Scientist: A methionine on a helix of 2-oxo-4-hydroxy-4-carboxy-5-ureidoimidazoline decarboxylase, from Pseudomonadota, lies against the first two helices of a 64-residue minibinder.

The target is: MIGTRSANWMNRLKELNCADEEHAITLVAPLIERAPEIAKRVAHRRPFHRPDDLLQVIRSELQGLGETERIDLFRAHPELAPENPLAMTSESQSEQGRLNLTSEESEYRTRLSDLNARYREKFGFPFITALVRHRDISSVLSEFEVRLANDRKSEIQQAIEQIAMVSSSRVQASFGSSDSRAPQDLPVNT

The starting binder is: QSPLTADEFDDLLDEFAELLEELGDSPEINRLVLRAFFAAREGDSEEFRQAFAEFLEVYRRAKQ

Here is the predicted structure of the unmutated complex.
Amino acid sequence: MIGTRSANWMNRLKELNCADEEHAITLVAPLIERAPEIAKRVAHRRPFHRPDDLLQVIRSELQGLGETERIDLFRAHPELAPENPLAMTSESQSEQGRLNLTSEESEYRTRLSDLNARYREKFGFPFITALVRHRDISSVLSEFEVRLANDRKSEIQQAIEQIAMVSSSRVQASFGSSDSRAPQDLPVNT
Amino acid sequence: QSPLTADEFDDLLDEFAELLEELGDSPEINRLVLRAFFAAREGDSEEFRQAFAEFLEVYRRAKQ
């Protein structure tokens, strides 16, 4: 009975809230793709009372970025199916591997390469999507085509929202979820 | 009362979390959560018990 109780979000959040600054930054950094300065600012806004408070602080920091900072953040992200997988974070590599985006066998590589080039020419930054939302590569390509039609200002806001969605998924994975219908999707890990 | 073990702190924090999921956010509740976090970090069983007892009182009133 007592010995089988799983750790919950409150114990995991205690670790973050009570860590020294350096350790807290290491706990936050994986939650926000390619944004170490944002991770530092988020860690400085401890304590958090619930995982949703942590997520709201992350969203606040992302939404508070000026346009130049947003573009710099986007440009730090790898393209879908990048030429150099070592430039990807371990979280991004896991997500792209699930969709098989780096596979040599797929015709999607040619189409992705074309879309990446067109998107970069039009907007000046790589296409950013929350890969956790997509069941397959076809869904990713469909979103890519639709978003190519956006104006630049709208696309900058959309890219920030996609980054925030990735952070939401990572907060749930790292600090647990209170939603009883979703716990099976949060495997025991690090 | 006897000091809480580390496992007992963890178990009580789990119970705290379960009850919190039934309640809305408030400054009073948030303060009690933080008191419990820091009491558990310091191994301060008396402070933890006080924070948890006060939280249970808030919980009972919210459920009436």

Colleague: That is target M10, surrounded by binder L13, F16, A17, L20 and F37. All structures and outcomes here are computed, and only experiments could confirm them. Each mutant is compared with the reference, the best design so far.

Scientist: What does E18→R/F37→I do to the binder?

Colleague: It scores above the start and becomes the reference. On helix 2, isoleucine keeps the contacts with target M10 and K14 but loses target L13. R18 has no stable partner, while binder D10 gains a salt bridge to target K14. Either change could be responsible.

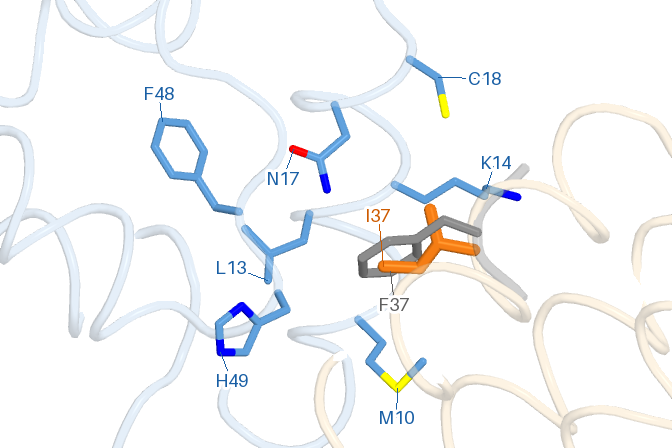
F37→I near target M10, L13 and K14, with the old side chain gray, the new orange and target residues blue. Dashes in these pictures mark polar contacts in a single prediction; the text follows the consensus of the predictions, so the two can differ.

Scientist: And L19→Y/F38→V/F52→L?

Colleague: That scores far below the reference, with no reliable binding geometry. Only F38 had steady target contacts, with C18 and P47, but that doesn't single it out as the cause.

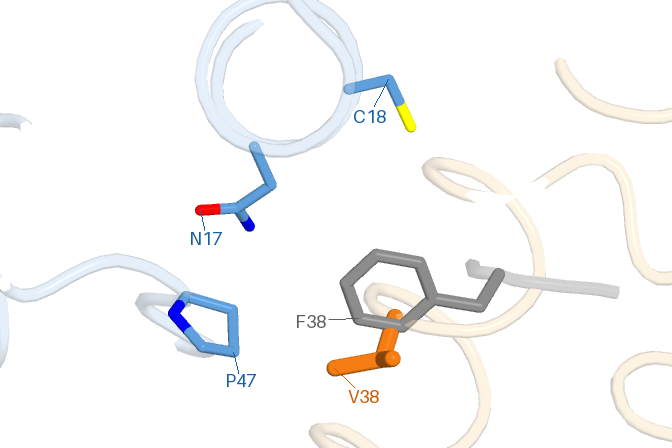
F38→V beside target N17, C18 and P47.

Scientist: What about L13→F/D14→T/E21→Q, on helix 1?

Colleague: It falls far below, and its placement is uncertain. Binder L13 rested against target M10, N11 and K14, D14 hydrogen-bonded to N11, and E21 only grazed the target. Added bulk or a lost hydrogen bond may be responsible.

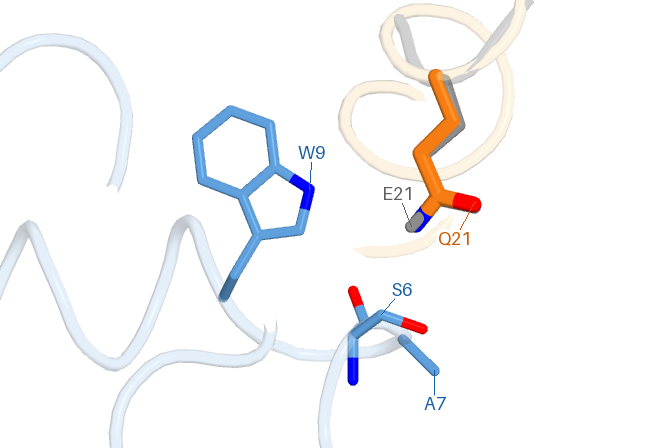
E21→Q overlaid on the reference pose near target S6, A7 and W9.

Scientist: L19→Y by itself?

Colleague: This mutant scores far below the reference and has no dependable pose. L19, on helix 1, had no lasting target contact, so contacts don't explain it.

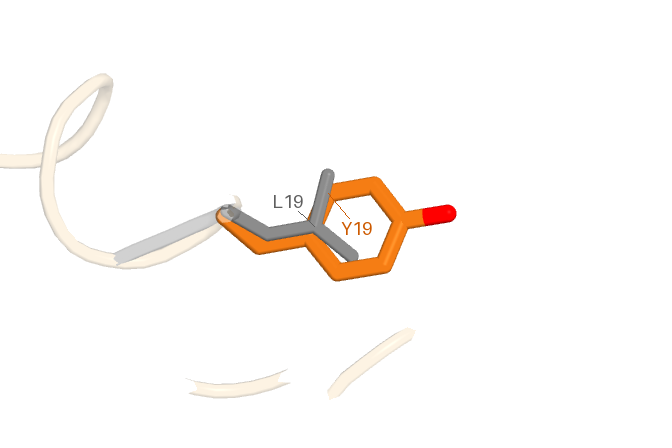
L19→Y on the reference pose, with no target residue close enough to draw.

Scientist: And the pair L19→Y/F52→L?

Colleague: Again far below, with no clear placement. Neither original residue held the target, and the helix 3 change doesn't rescue the tyrosine in this background.

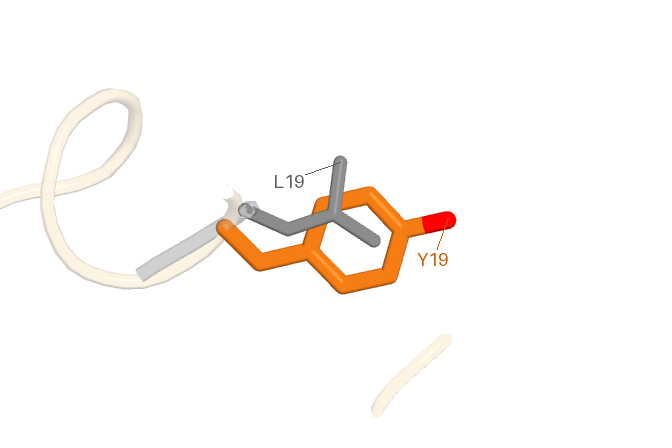
L19→Y from the paired mutant, overlaid on the reference pose with no target residue nearby.

Scientist: How does L12→A/I37→Q/F38→V fare?

Colleague: It scores far above the reference and replaces it. Q37 keeps the contacts with target M10 and K14, adding hydrogen bonds to the M10 backbone and N17. V38 only brushes target C18, giving up P47, and position 12 still has no steady partner. Glutamine plausibly satisfies polar groups that isoleucine cannot, though its contribution isn't isolated.

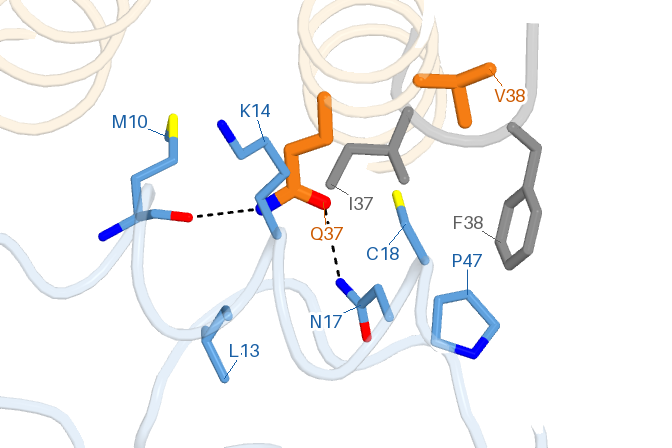
I37→Q/F38→V among target M10, K14, N17 and C18.

Scientist: What happens with L19→Y/R41→K?

Colleague: The pair scores above the reference, so both carry forward. K41 still touches target C18 but lacks arginine's hydrogen bond to its backbone. The binder shifts, gaining a backbone hydrogen bond from L20 to target R50 and losing D11's salt bridge to target R5. Y19 has no stable contact, so its tolerance here presumably depends on the other changes now present.

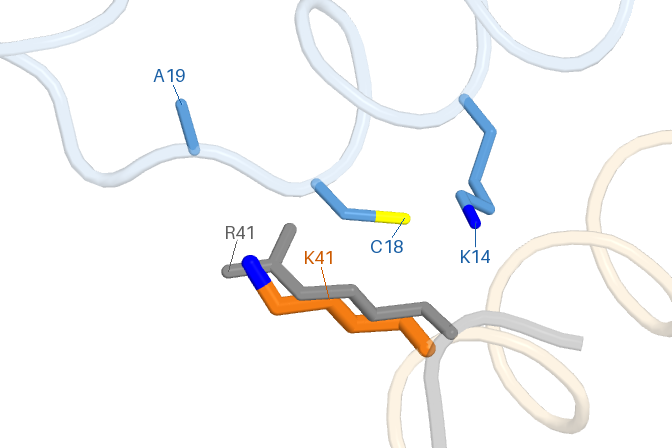
R41→K near target K14, C18 and A19.

Scientist: N30→D/Q37→F?

Colleague: Far below, without a trustworthy pose. Phenylalanine cannot make glutamine's side-chain hydrogen bonds, and aspartate adds charge where N30 met target H49. The starting binder accommodated F37, so bulk alone is a doubtful explanation.

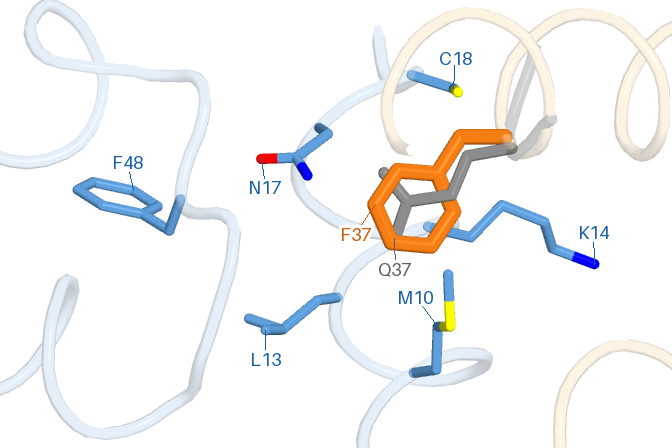
Q37→F on the reference pose near target M10, K14 and N17.

Scientist: What of L13→W/D25→S/L34→Y?

Colleague: It lands far below the reference, with its position unresolved. Serine removes the loop's charge that paired with target R50. Larger rings also replace leucines lying against target M10, N11 and P47, possibly crowding them.

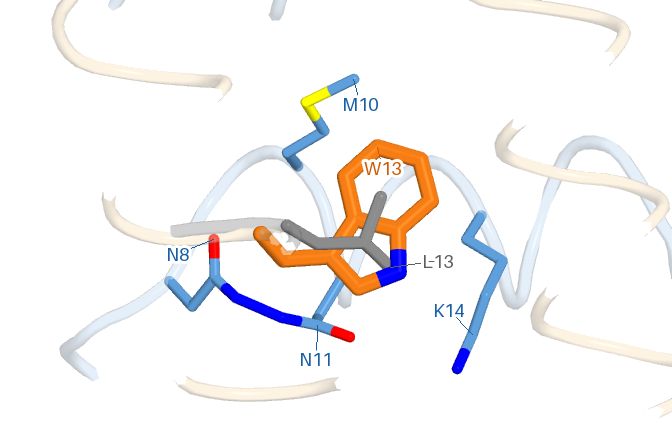
L13→W on the reference pose beside target M10, N11 and K14.

Scientist: And L13→N/R18→K/K41→A?

Colleague: This also scores far below, and no convincing complex emerges. Asparagine puts a polar group against target M10, while alanine probably cannot reach target C18. R18 only skimmed target R181, but the effects can't be separated.

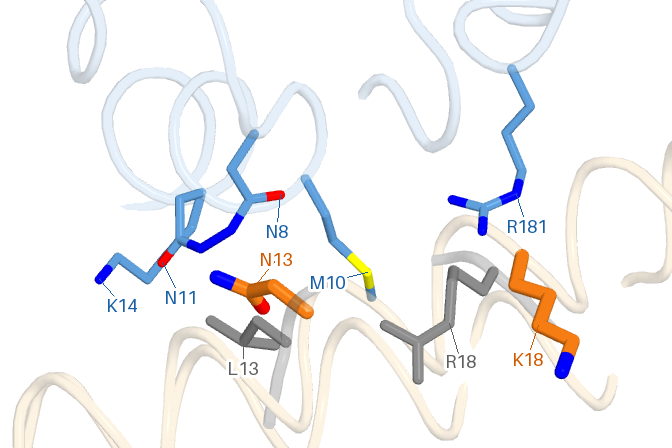
L13→N/R18→K on the reference pose with target M10, N11 and R181.

Scientist: How about L13→M/L23→M?

Colleague: It scores below the reference. M13 keeps target M10 and N11 and adds K14, and position 23 retains its backbone hydrogen bond to target R50. However, binder D10 loses target N11 and A17 loses M10, suggesting a poorer fit nearby.

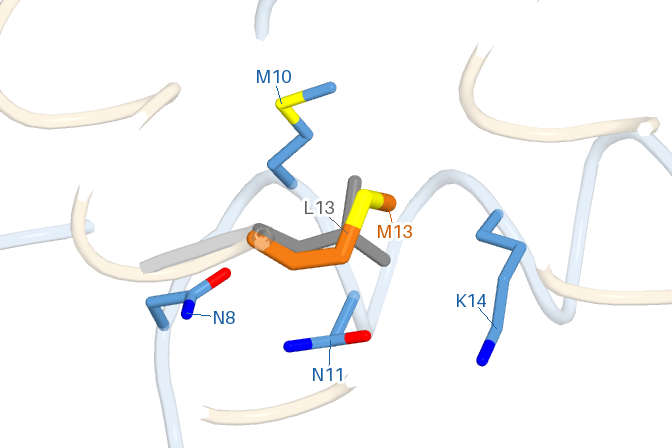
L13→M near target M10, N11 and K14, with the old binder laid onto the new pose.

Scientist: F52→L alone?

Colleague: That scores above the reference and takes its place. Where phenylalanine had no steady partner, leucine nestles against L186 and P187 in the target's C-terminal tail, perhaps because its smaller shape leaves the tail room. Binder Q1 also gains a hydrogen bond to the target V188 backbone, and D7 and D11 form salt bridges with target R5. The earlier mutants with this change also carried L19→Y, which was damaging by itself then.

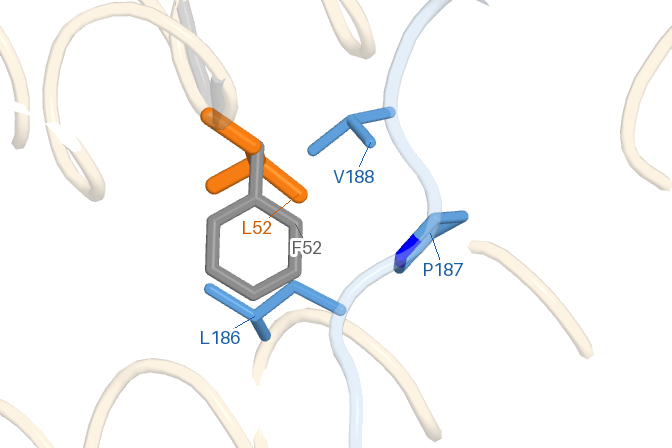
F52→L beside target L186, P187 and V188, with the old binder laid onto the new pose.

Scientist: What does Q37→E do?

Colleague: It drops far below, leaving no reliable pose. Glutamate has nearly glutamine's shape but is charged and cannot donate a hydrogen bond to the target M10 backbone. This single change suggests that the neutral amide matters.

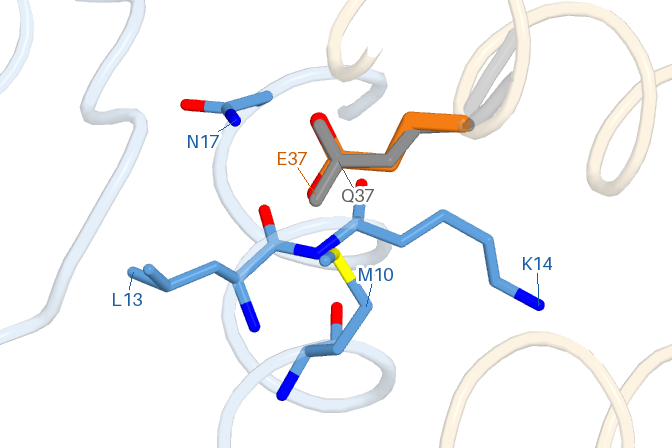
Q37→E on the reference pose near target M10, K14 and N17.

Scientist: And E15→D/L52→I?

Colleague: The mutant scores far below the reference. The binder shifts, position 15 loses its salt bridge to target R181 and hydrogen bond to the Q184 backbone, and position 52 loses target L186 and P187. Salt bridges to target R5 and D179 go too. Both changes look conservative, but shorter reach or different branching may release the tail.

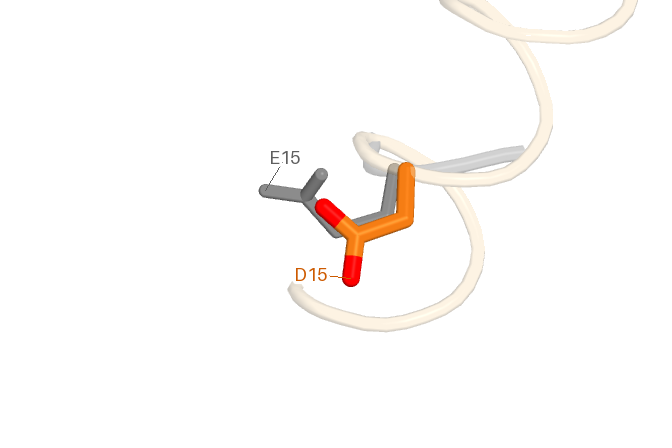
E15→D with the old binder laid onto the new pose and no target residue close enough to draw.

Scientist: V33→Y?

Colleague: Far below, with no settled placement. V33, on helix 2, touched both target M10 and H49, and that space probably cannot hold a tyrosine ring.

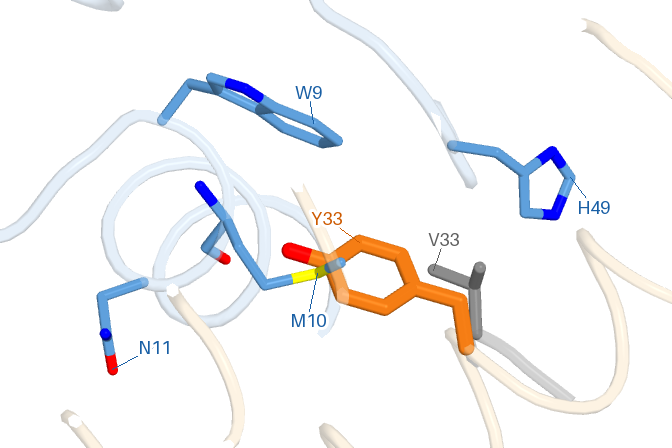
V33→Y on the reference pose near target W9, M10 and H49.

Scientist: What about E15→D/A17→Y?

Colleague: It scores far below, and the complex is uncertain. A17 sat against target W9 and M10, where tyrosine may collide, and aspartate again shortens the side chain that reached target R181.

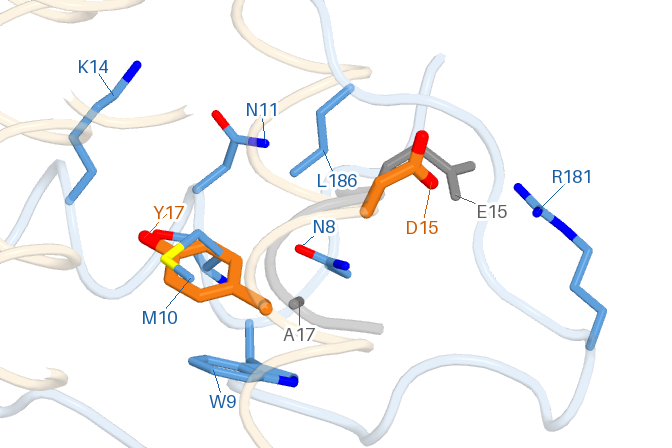
E15→D/A17→Y on the reference pose with target W9, M10 and R181.

Scientist: How does L13→K/K41→R compare?

Colleague: It comes out far below, lacking a credible pose. Arginine at 41 contacted target C18 in earlier references, so suspicion falls more on the charge replacing binder L13, beside target M10 and positively charged K14.

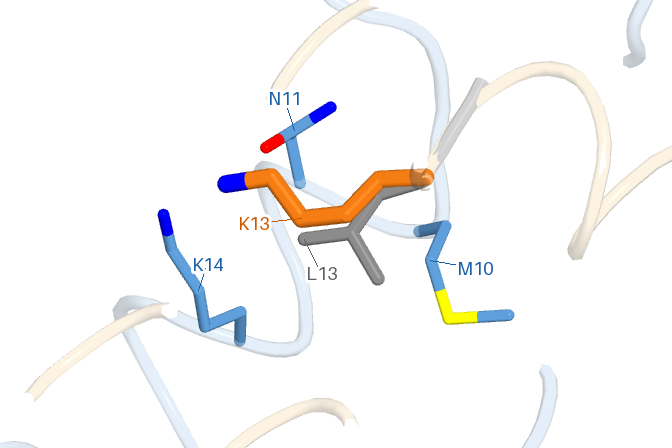
L13→K on the reference pose beside target M10, N11 and K14.

Scientist: And F16→L/Q37→N?

Colleague: This scores far below the reference, with its geometry undetermined. Both side chains shrink, so leucine may cover target M10 less well, and asparagine may fall short of the M10 backbone and target N17.

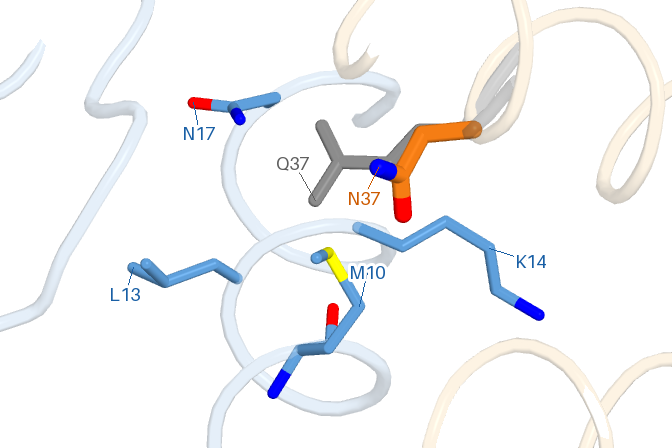
Q37→N on the reference pose near target M10, K14 and N17.

Scientist: Which design is best overall?

Colleague: The one carrying L12→A/E18→R/L19→Y/F37→Q/F38→V/R41→K/F52→L. It scores far above the start, and its interface is confidently predicted.

Its sequence is: QSPLTADEFDDALDEFARYLEELGDSPEINRLVLRAQVAAKEGDSEEFRQALAEFLEVYRRAKQ

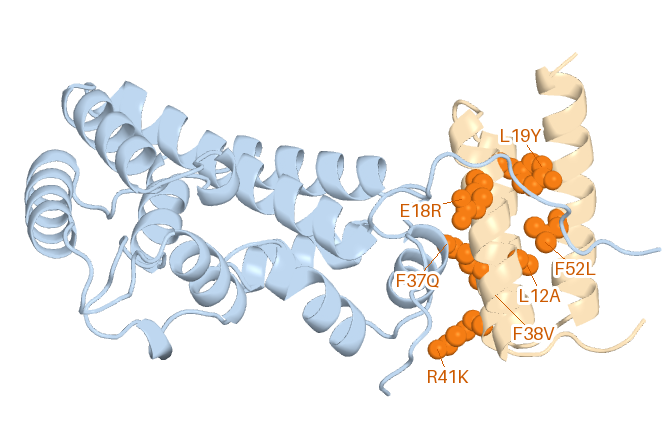
The final complex, with the target pale blue, the binder pale orange and side chains that differ from the start as orange spheres.

Scientist: So what does this target want from a binder?

Colleague: The predictions favor a close hydrophobic fit around target M10, made by binder L13, F16 and L20 with small A17 and V33. Beside it they favor glutamine at 37, whose neutral amide reaches the M10 backbone and target N17. Acidic binder residues 7, 10 and 11 complement target R5 and K14, and D14 hydrogen-bonds to target N11.

For the target's tail, they favor binder L52 against L186 and P187, with E15 reaching R181. In the final model, binder R18 pairs with target D179 and Y19 lies along P183, Q184 and L186, although that tyrosine's value depends on its background.

They argue against charge at binder position 37 and a large ring at 33. Less certainly, because those changes came in combinations, they also discourage replacing binder L13, enlarging A17, shortening E15 or Q37, and putting isoleucine at 52.